Mutating a minibinder against an OmpA-like domain

A surface that mixes greasy and charged side chains poses two problems at once. A binder has to cover the nonpolar patches closely enough to displace water, while leaving every polar group either solvated or paired with a partner. The target here, an OmpA-like domain-containing protein from Burkholderiaceae, presented such a surface, with aliphatic, aromatic and charged residues sharing a set of strands bordered by loops.

The target sequence, possibly one domain of the full protein, was: MTILARAISVAIWSCLSISMSSTACTVSEDLLDNAPFNSDVIPNEDRIKIAEMVIRARQWPDAGIRGIVTTSAYIGEANPQALAQRRAANLKEYLIQLGVRSENIWSDTHIISKPYPKDSAGYEGYLQIGLTLVPFCNDGCRHLCSDPHITPTSRALR

The 64-residue binder started as: MTEEQREALAREVLEKAREEAGLTPEDLDPDHYILVFVPSPEPGRYTAYLFKGKELLFRKEVKV

Modelled complex:
Amino acid sequence: MTILARAISVAIWSCLSISMSSTACTVSEDLLDNAPFNSDVIPNEDRIKIAEMVIRARQWPDAGIRGIVTTSAYIGEANPQALAQRRAANLKEYLIQLGVRSENIWSDTHIISKPYPKDSAGYEGYLQIGLTLVPFCNDGCRHLCSDPHITPTSRALR
Amino acid sequence: MTEEQREALAREVLEKAREEAGLTPEDLDPDHYILVFVPSPEPGRYTAYLFKGKELLFRKEVKV
């Protein structure tokens, strides 16, 4: 048995992996923030941030906007499953008002058992409001990665 | 999440999509899918969403 044959196979596999480089570039807008305890209100500060996110996402050439709503409730909040769903509904409705198409908004909700400590990005608390905007294209949006006016993000996506 | 961590997680998710959901090489054509990592409230934890157009193909919780 030849170690050389396995090394050649690994090298060929690596070349094939390089050809699958669709994950080399990420373009997104992200928000993760606290909601008021027991409230389904999206704070005005977050509404401003979300509007700015949509404005920047509209600059993605030849691409639609996909919204991923990931809202939560802490288990100690009143009726937490329903509350998380109302936060998601309110956030989705606001995105529709900002011009994101309803059919391009996907929602997911979660129940949190305890608050999160501050991380290196400055996030802390229950973080019940989550929103990610990504481009929506039939070609995986490769043209955005080569556009000099688009700054790819590597932080949370792709 | 660092770019290196993201690339490692992407590879893991695509492998799991093949193994757990039976997705084919055609489903995983890099010209046609979008893989999104959405941060969850727990630090270092993400939900990976794999889309083809408007269709969700695979979803998995991952941690760096």

All structures and outcomes below were computed rather than measured, so each effect on binding is a prediction.

In the starting model, the binder's Val36, Val38, Tyr49 and Phe51 gathered around target Ile68, and its Tyr49, Phe51 and Leu56 lay against target Trp106. Salt bridges joined binder Asp31 to target Arg142 and binder Arg59 to target Asp108. Each round introduced mutations into the best binder so far, called the parent sequence.

Round 1. R6T and Y33F changed the binder's first helix, where Arg6 grazed target Thr26 and Ser154, and a loop, where Tyr33 grazed target Gly140 and Arg158. The pair made no appreciable difference to predicted binding, and the parent sequence stayed. Thr6 had no steady partner, while Phe33 rested on target Arg158 and binder Glu3 reached target Arg155. Minor contacts seemed to have been traded evenly.

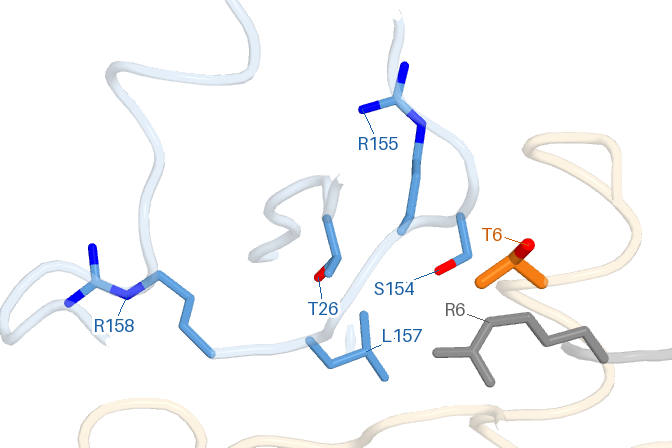
R6T is shown near target Thr26, Ser154 and Arg155, with the old side chain gray, the new one orange and target residues blue. Only one of the repeated predictions is pictured each time, with dashes for its possible hydrogen bonds; the text follows the consensus of the predictions, so the two can differ.

Round 2. L35I and F51K altered two strand residues: Leu35 brushed target Arg158, and Phe51 lay against target Arg66, Ile68 and Trp106. The modelled complex bound less tightly than that of the parent sequence, and the variant was dropped. It could not be placed reliably on the target. A positive lysine beside an arginine and two hydrophobic side chains was a plausible cause, although L35I may have contributed.

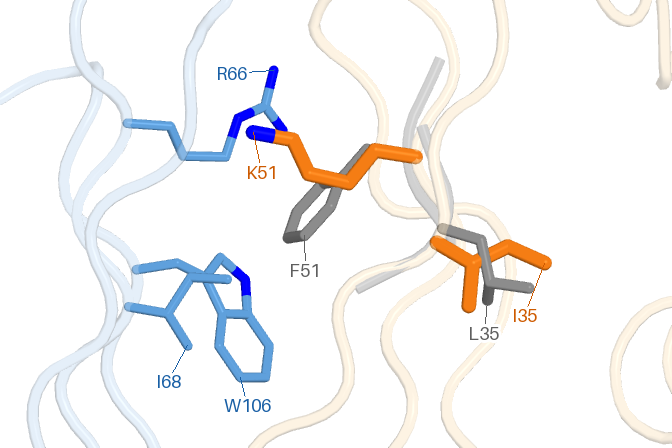
The F51K and L35I variant is laid onto the earlier pose, beside target Arg66, Ile68 and Trp106.

Round 3. V38A shortened a first-strand valine that contacted target Ile68 and Thr70, and G53S replaced a loop glycine whose backbone hydrogen-bonded to target Arg66. The prediction was that this variant might well bind as tightly as the parent sequence, which was retained. Ser53 kept the backbone bond, but Ala38 only skimmed the surface. New contacts from binder Glu3, Arg6 and Pro41 may have offset the lost packing.

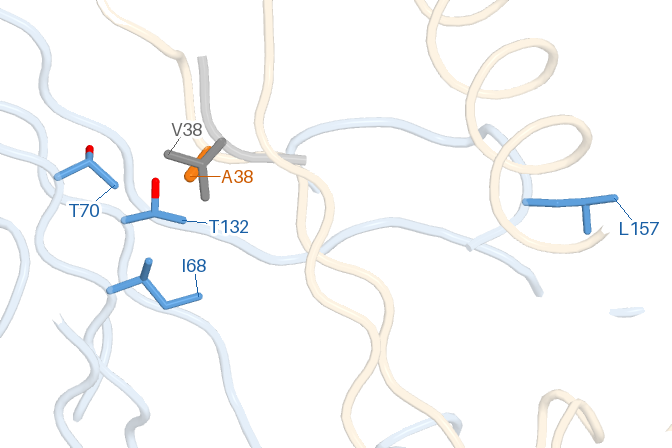
V38A is shown with target Ile68, Thr70 and Thr132.

Round 4. S40D changed a loop serine lightly touching target Leu32, and L56A trimmed a third-strand leucine resting on target Trp106. Swapping them in left a weaker predicted binder, so neither was kept. No dependable pose emerged. Alanine may have uncovered the tryptophan, or aspartate may have been poorly suited to a nonpolar neighbor.

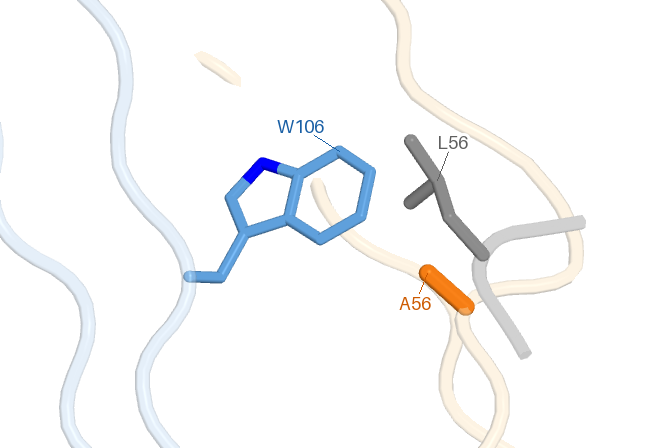
L56A is shown beside target Trp106.

Round 5. V38D replaced the valine on target Ile68 and Thr70, while Y49L replaced a second-strand tyrosine that lay on target Ile68 and Trp106 and hydrogen-bonded to target Asp108. Together they made predicted binding far worse and were discarded. The binder's placement was uncertain. Burying a carboxylate is costly, and leucine lacks both tyrosine's ring and its hydroxyl, so either mutation could have done the damage.

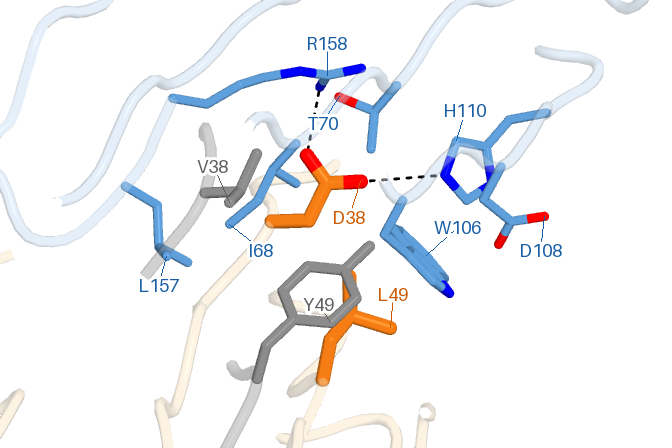
V38D and Y49L are shown with target Ile68, Thr70, Trp106 and Asp108.

Round 6. F51Y added a hydroxyl to the second-strand ring seated among target Arg66, Ile68 and Trp106. The complex was predicted to bind far less tightly, and the parent sequence stood. There was no trustworthy pose to inspect, but this time a single mutation was responsible. The site probably had no room for the hydroxyl, or no partner to repay its removal from water.

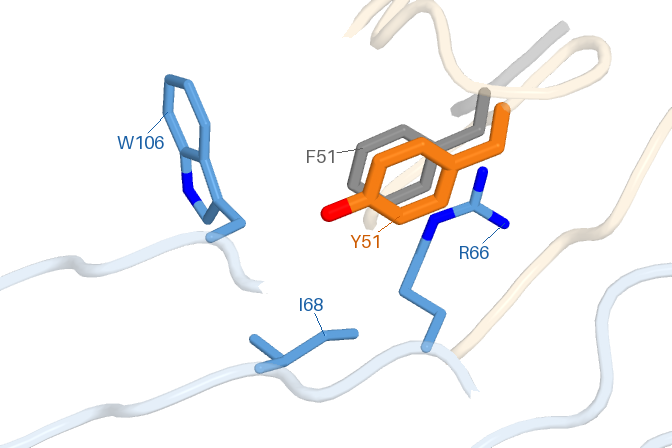
F51Y is shown among target Arg66, Ile68 and Trp106.

Round 7. D31A removed a loop aspartate that paired with target Arg142 and made a backbone hydrogen bond to target Gly140. I34V shortened a first-strand residue in slight contact with target Pro135, Phe136, Gly140 and Arg158. As modelled, the variant might well bind as tightly as the parent sequence, and it was not adopted. Ala31 lost the salt bridge but kept the backbone bond, and Val34 settled against target Gly140. Either the bridge was worth little or the new packing compensated.

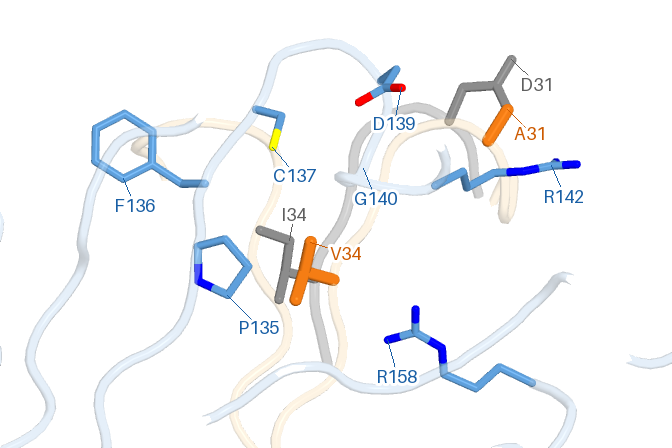
D31A and I34V are shown with target Pro135, Gly140 and Arg142.

Round 8. D31E lengthened the acid paired with target Arg142, and I34Q put an amide in place of the isoleucine that grazed the target around Pro135. These swaps left a far stronger predicted binder, which became the parent sequence. Glu31 kept the salt bridge, though not the backbone bond to target Gly140. Gln34 hydrogen-bonded to target Arg66 and the backbone of target Pro135, and binder Glu3 met target Ala156. An amide can both donate and accept hydrogen bonds, which probably suited this polar spot, although neither mutation was tested alone.

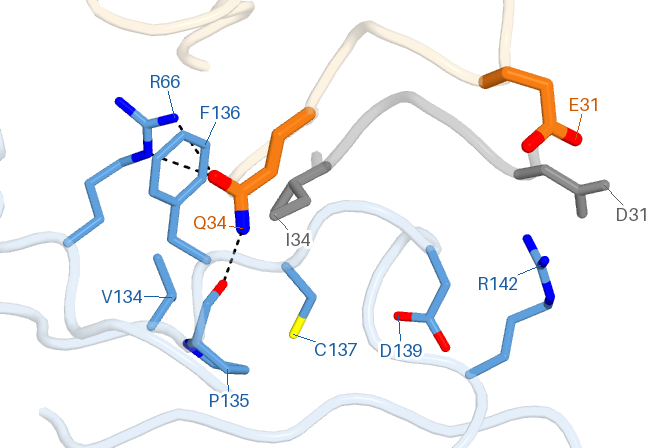
I34Q and D31E are shown with target Arg66, Pro135 and Arg142.

Round 9. E42Q neutralized a loop glutamate that had touched target Tyr116 at the start but now had no steady partner. It left predicted binding about the same and was not carried forward. Gln42 only brushed that tyrosine, suggesting that the charge here mattered little.

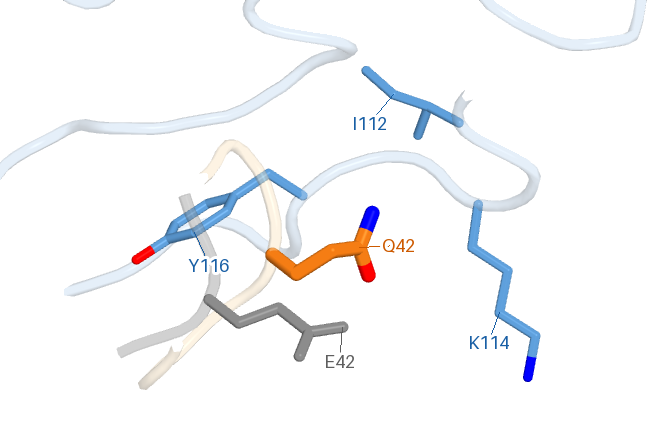
E42Q is shown near target Ile112, Lys114 and Tyr116.

Round 10. L56R put a long, charged side chain in place of the leucine on target Trp106. The computed complex was less tight than that of the parent sequence, so leucine stayed. Arg56 still lay on the tryptophan, while binder Glu3 lost its contact with target Ala156. Arginine can stack on aromatic rings, but a compact nonpolar group apparently covered this one better.

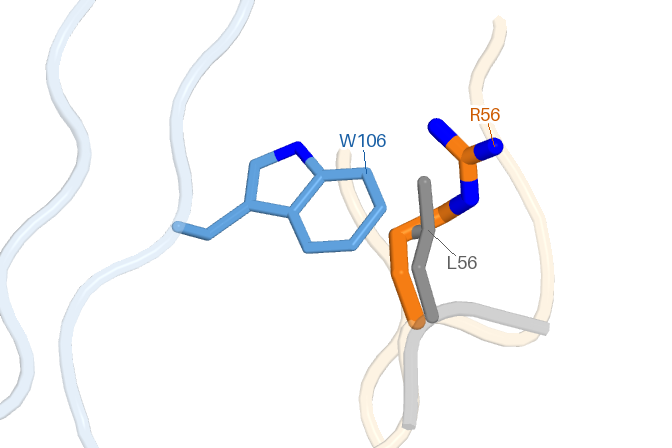
L56R is shown beside target Trp106.

Round 11. R6T replaced the helix arginine, by now resting on target Thr26, and P41M replaced a loop proline lying against target Leu127. The models suggested that the variant might well bind less tightly, and it was set aside. Thr6 met target Arg155 and Met41 still reached target Leu127, but the binder shifted and its Glu3 left target Ala156. R6T had been tolerated in round 1, hinting that proline's rigidity mattered, though both the parent sequence and the accompanying mutation had differed then.

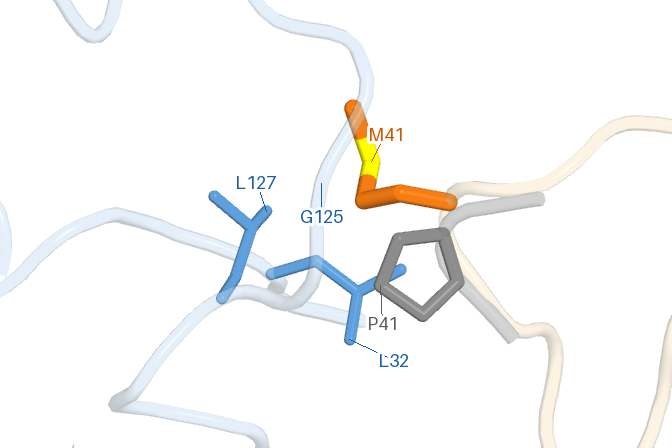
P41M is shown near target Leu32, Gly125 and Leu127, with the old binder laid onto the new pose.

Round 12. F51L and L56V shrank two residues on target Trp106, the first of which also touched target Arg66 and Ile68. Introducing them gave a weaker binder in the prediction, and the parent sequence remained. Leu51 kept only target Arg66, and Val56 had no steady contact. The binder moved, gaining contacts at target Cys141 and Arg142 but losing those from its Gln34 to target Arg66 and its Val36 to target Ile68. The smaller side chains probably could not fill the space around the tryptophan.

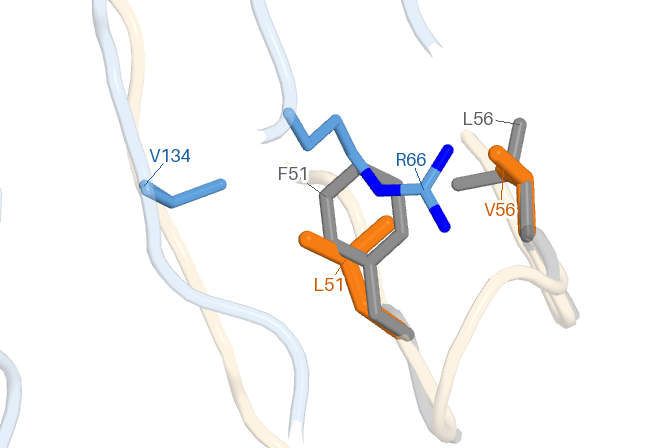
F51L and L56V are shown with target Arg66 and Val134, the old binder superimposed on the new pose.

Round 13. E31Q removed the charge paired with target Arg142, and Q34L removed the amide bonded to target Arg66 and Pro135. They made the binder bind worse in the models and were rejected. Gln31 merely grazed target Asn138, Leu34 touched target Arg66 without hydrogen bonding, and binder Glu3 lost target Ala156. Since losing the salt bridge had been tolerated in round 7, the missing amide was the likelier cause, though this was not isolated.

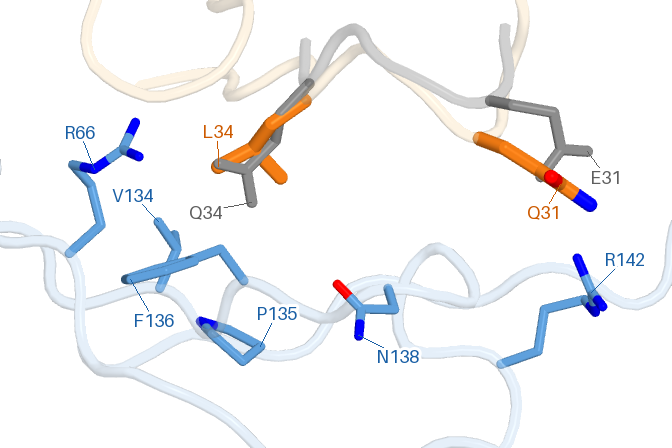
Q34L and E31Q are shown with target Arg66, Pro135, Asn138 and Arg142.

Round 14. E42T placed a short, branched residue where the loop glutamate had no steady target contact. The complex was expected to bind about as tightly as before, so the parent sequence was unchanged. Thr42 made only glancing contact with target Tyr116, as glutamine had, again suggesting a permissive position.

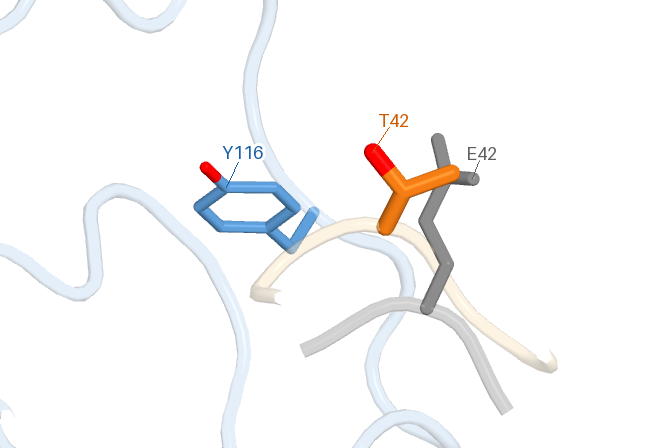
E42T is shown near target Tyr116.

Round 15. Y49W enlarged the ring that lay across target Ile68, Trp106 and Asp108 and hydrogen-bonded to that aspartate. Taken alone, this mutation was predicted to tighten binding, and it entered the parent sequence. Trp49 touched the same residues without the hydrogen bond, while binder Pro41 gained target His110 and binder Pro43 gained target Tyr126. Broad aromatic coverage seemed to be worth more here than the hydroxyl.

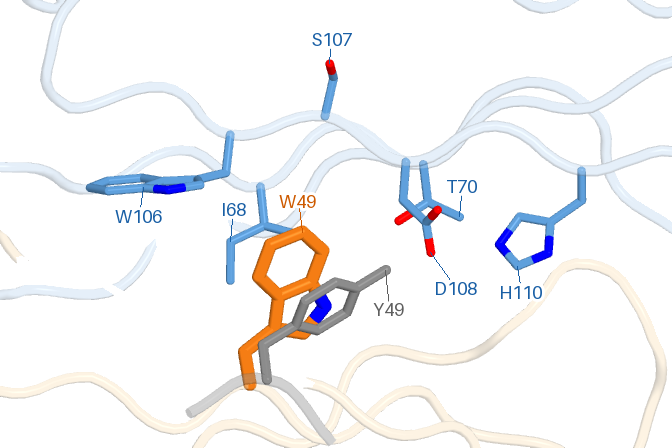
Y49W is shown with target Ile68, Trp106, Asp108 and His110.

Round 16. P39K replaced a first-strand proline resting on target Leu32, and S40L replaced the adjacent serine, which now skimmed target His110. Swapping in both left a stronger predicted binder, the next parent sequence. Lys39 stayed on target Leu32, presumably through its hydrocarbon stem, and Leu40 pressed against target His110. Binder Pro41 regained target Leu127, while binder Pro43 lost target Tyr126. Fuller packing by leucine was a reasonable explanation, but a freer backbone at position 39 could also have helped.

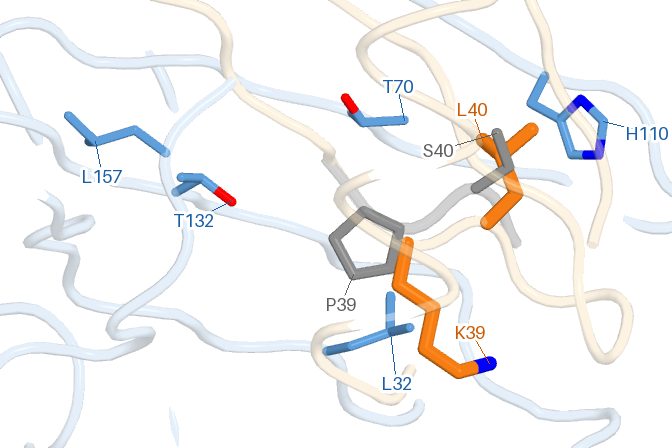
P39K and S40L are shown with target Leu32, Thr70 and His110.

Round 17. Y33A removed a loop ring now lying on target Arg158, and R59K exchanged the third-strand cation paired with target Asp108. The mutations made the binder bind better in the models, and both were carried forward. Lys59 preserved the salt bridge, and the backbone of Ala33 hydrogen-bonded to target Arg158. In the binder's helix, Glu3, Arg6 and Glu7 gained contacts with target Arg155, Arg158 and Leu157, respectively. Removing the ring may have let the target's tail settle against the helix, although the share due to R59K was unknown.

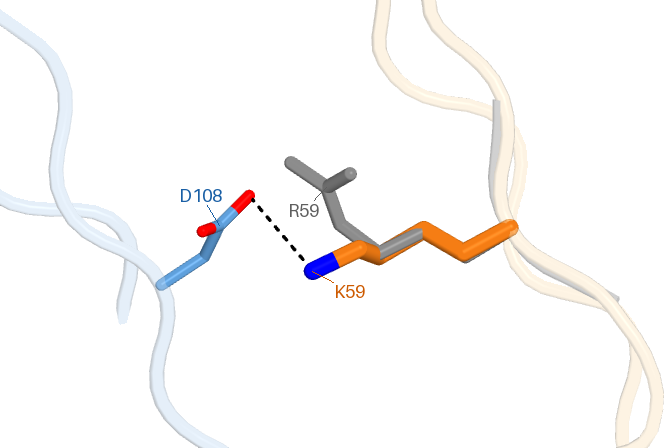
R59K is shown beside target Asp108.

Round 18. P30M put a flexible side chain in place of a loop proline lying against target Arg158. The modelled complex bound less tightly than that of the parent sequence, and proline was retained. Met30 still touched that arginine, but binder Arg6 lost its hold on target Thr26 and its hydrogen bond to the backbone of target Arg158. Proline had probably shaped the loop in a way that supported these contacts.

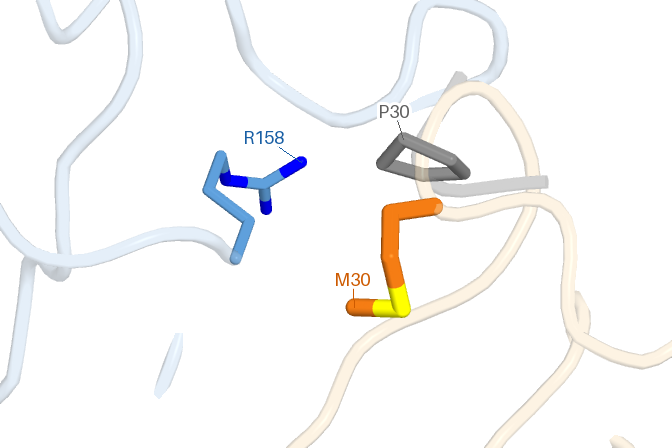
P30M is shown beside target Arg158.

The best design overall came from round 17 and carried D31E, Y33A, I34Q, P39K, S40L, Y49W and R59K. It was predicted to bind far better than the starting binder, and its interface was modelled with confidence.

Its sequence was: MTEEQREALAREVLEKAREEAGLTPEDLDPEHAQLVFVKLPEPGRYTAWLFKGKELLFKKEVKV

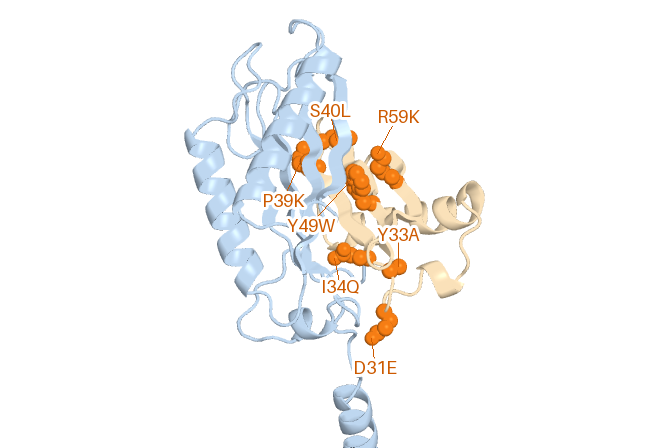
The final complex is shown with the target pale blue, the binder pale orange and the side chains that differ from the start as orange spheres.

The predictions favored, above all, close nonpolar coverage of target Ile68 and Trp106. On the binder this meant phenylalanine at 51, a large aromatic at 49 and leucine at 56, supported by valines at 36 and 38. Around that core they favored well-matched polar groups: glutamine at 34 for target Arg66 and the backbone of target Pro135, a cation at 59 for target Asp108 and, less certainly, glutamate at 31 for target Arg142.

At the edges, the favored binder combined a small residue at 33 with Pro30 and the helix residues Glu3, Arg6 and Glu7 to receive the target's tail. Its Lys39 and Pro41 covered target Leu32 and Leu127. Binder Leu40 arrived in a favorable pair, but its contact with target His110 did not persist in the final model, and binder position 42 accepted both replacements tried.

The clearest things to avoid were a hydroxyl on the ring at 51, arginine at 56 and methionine in place of the proline at 30. Paired mutations also cautioned against charge at 38 or 51, smaller side chains around target Trp106, and loss of the binder's Gln34 or Pro41.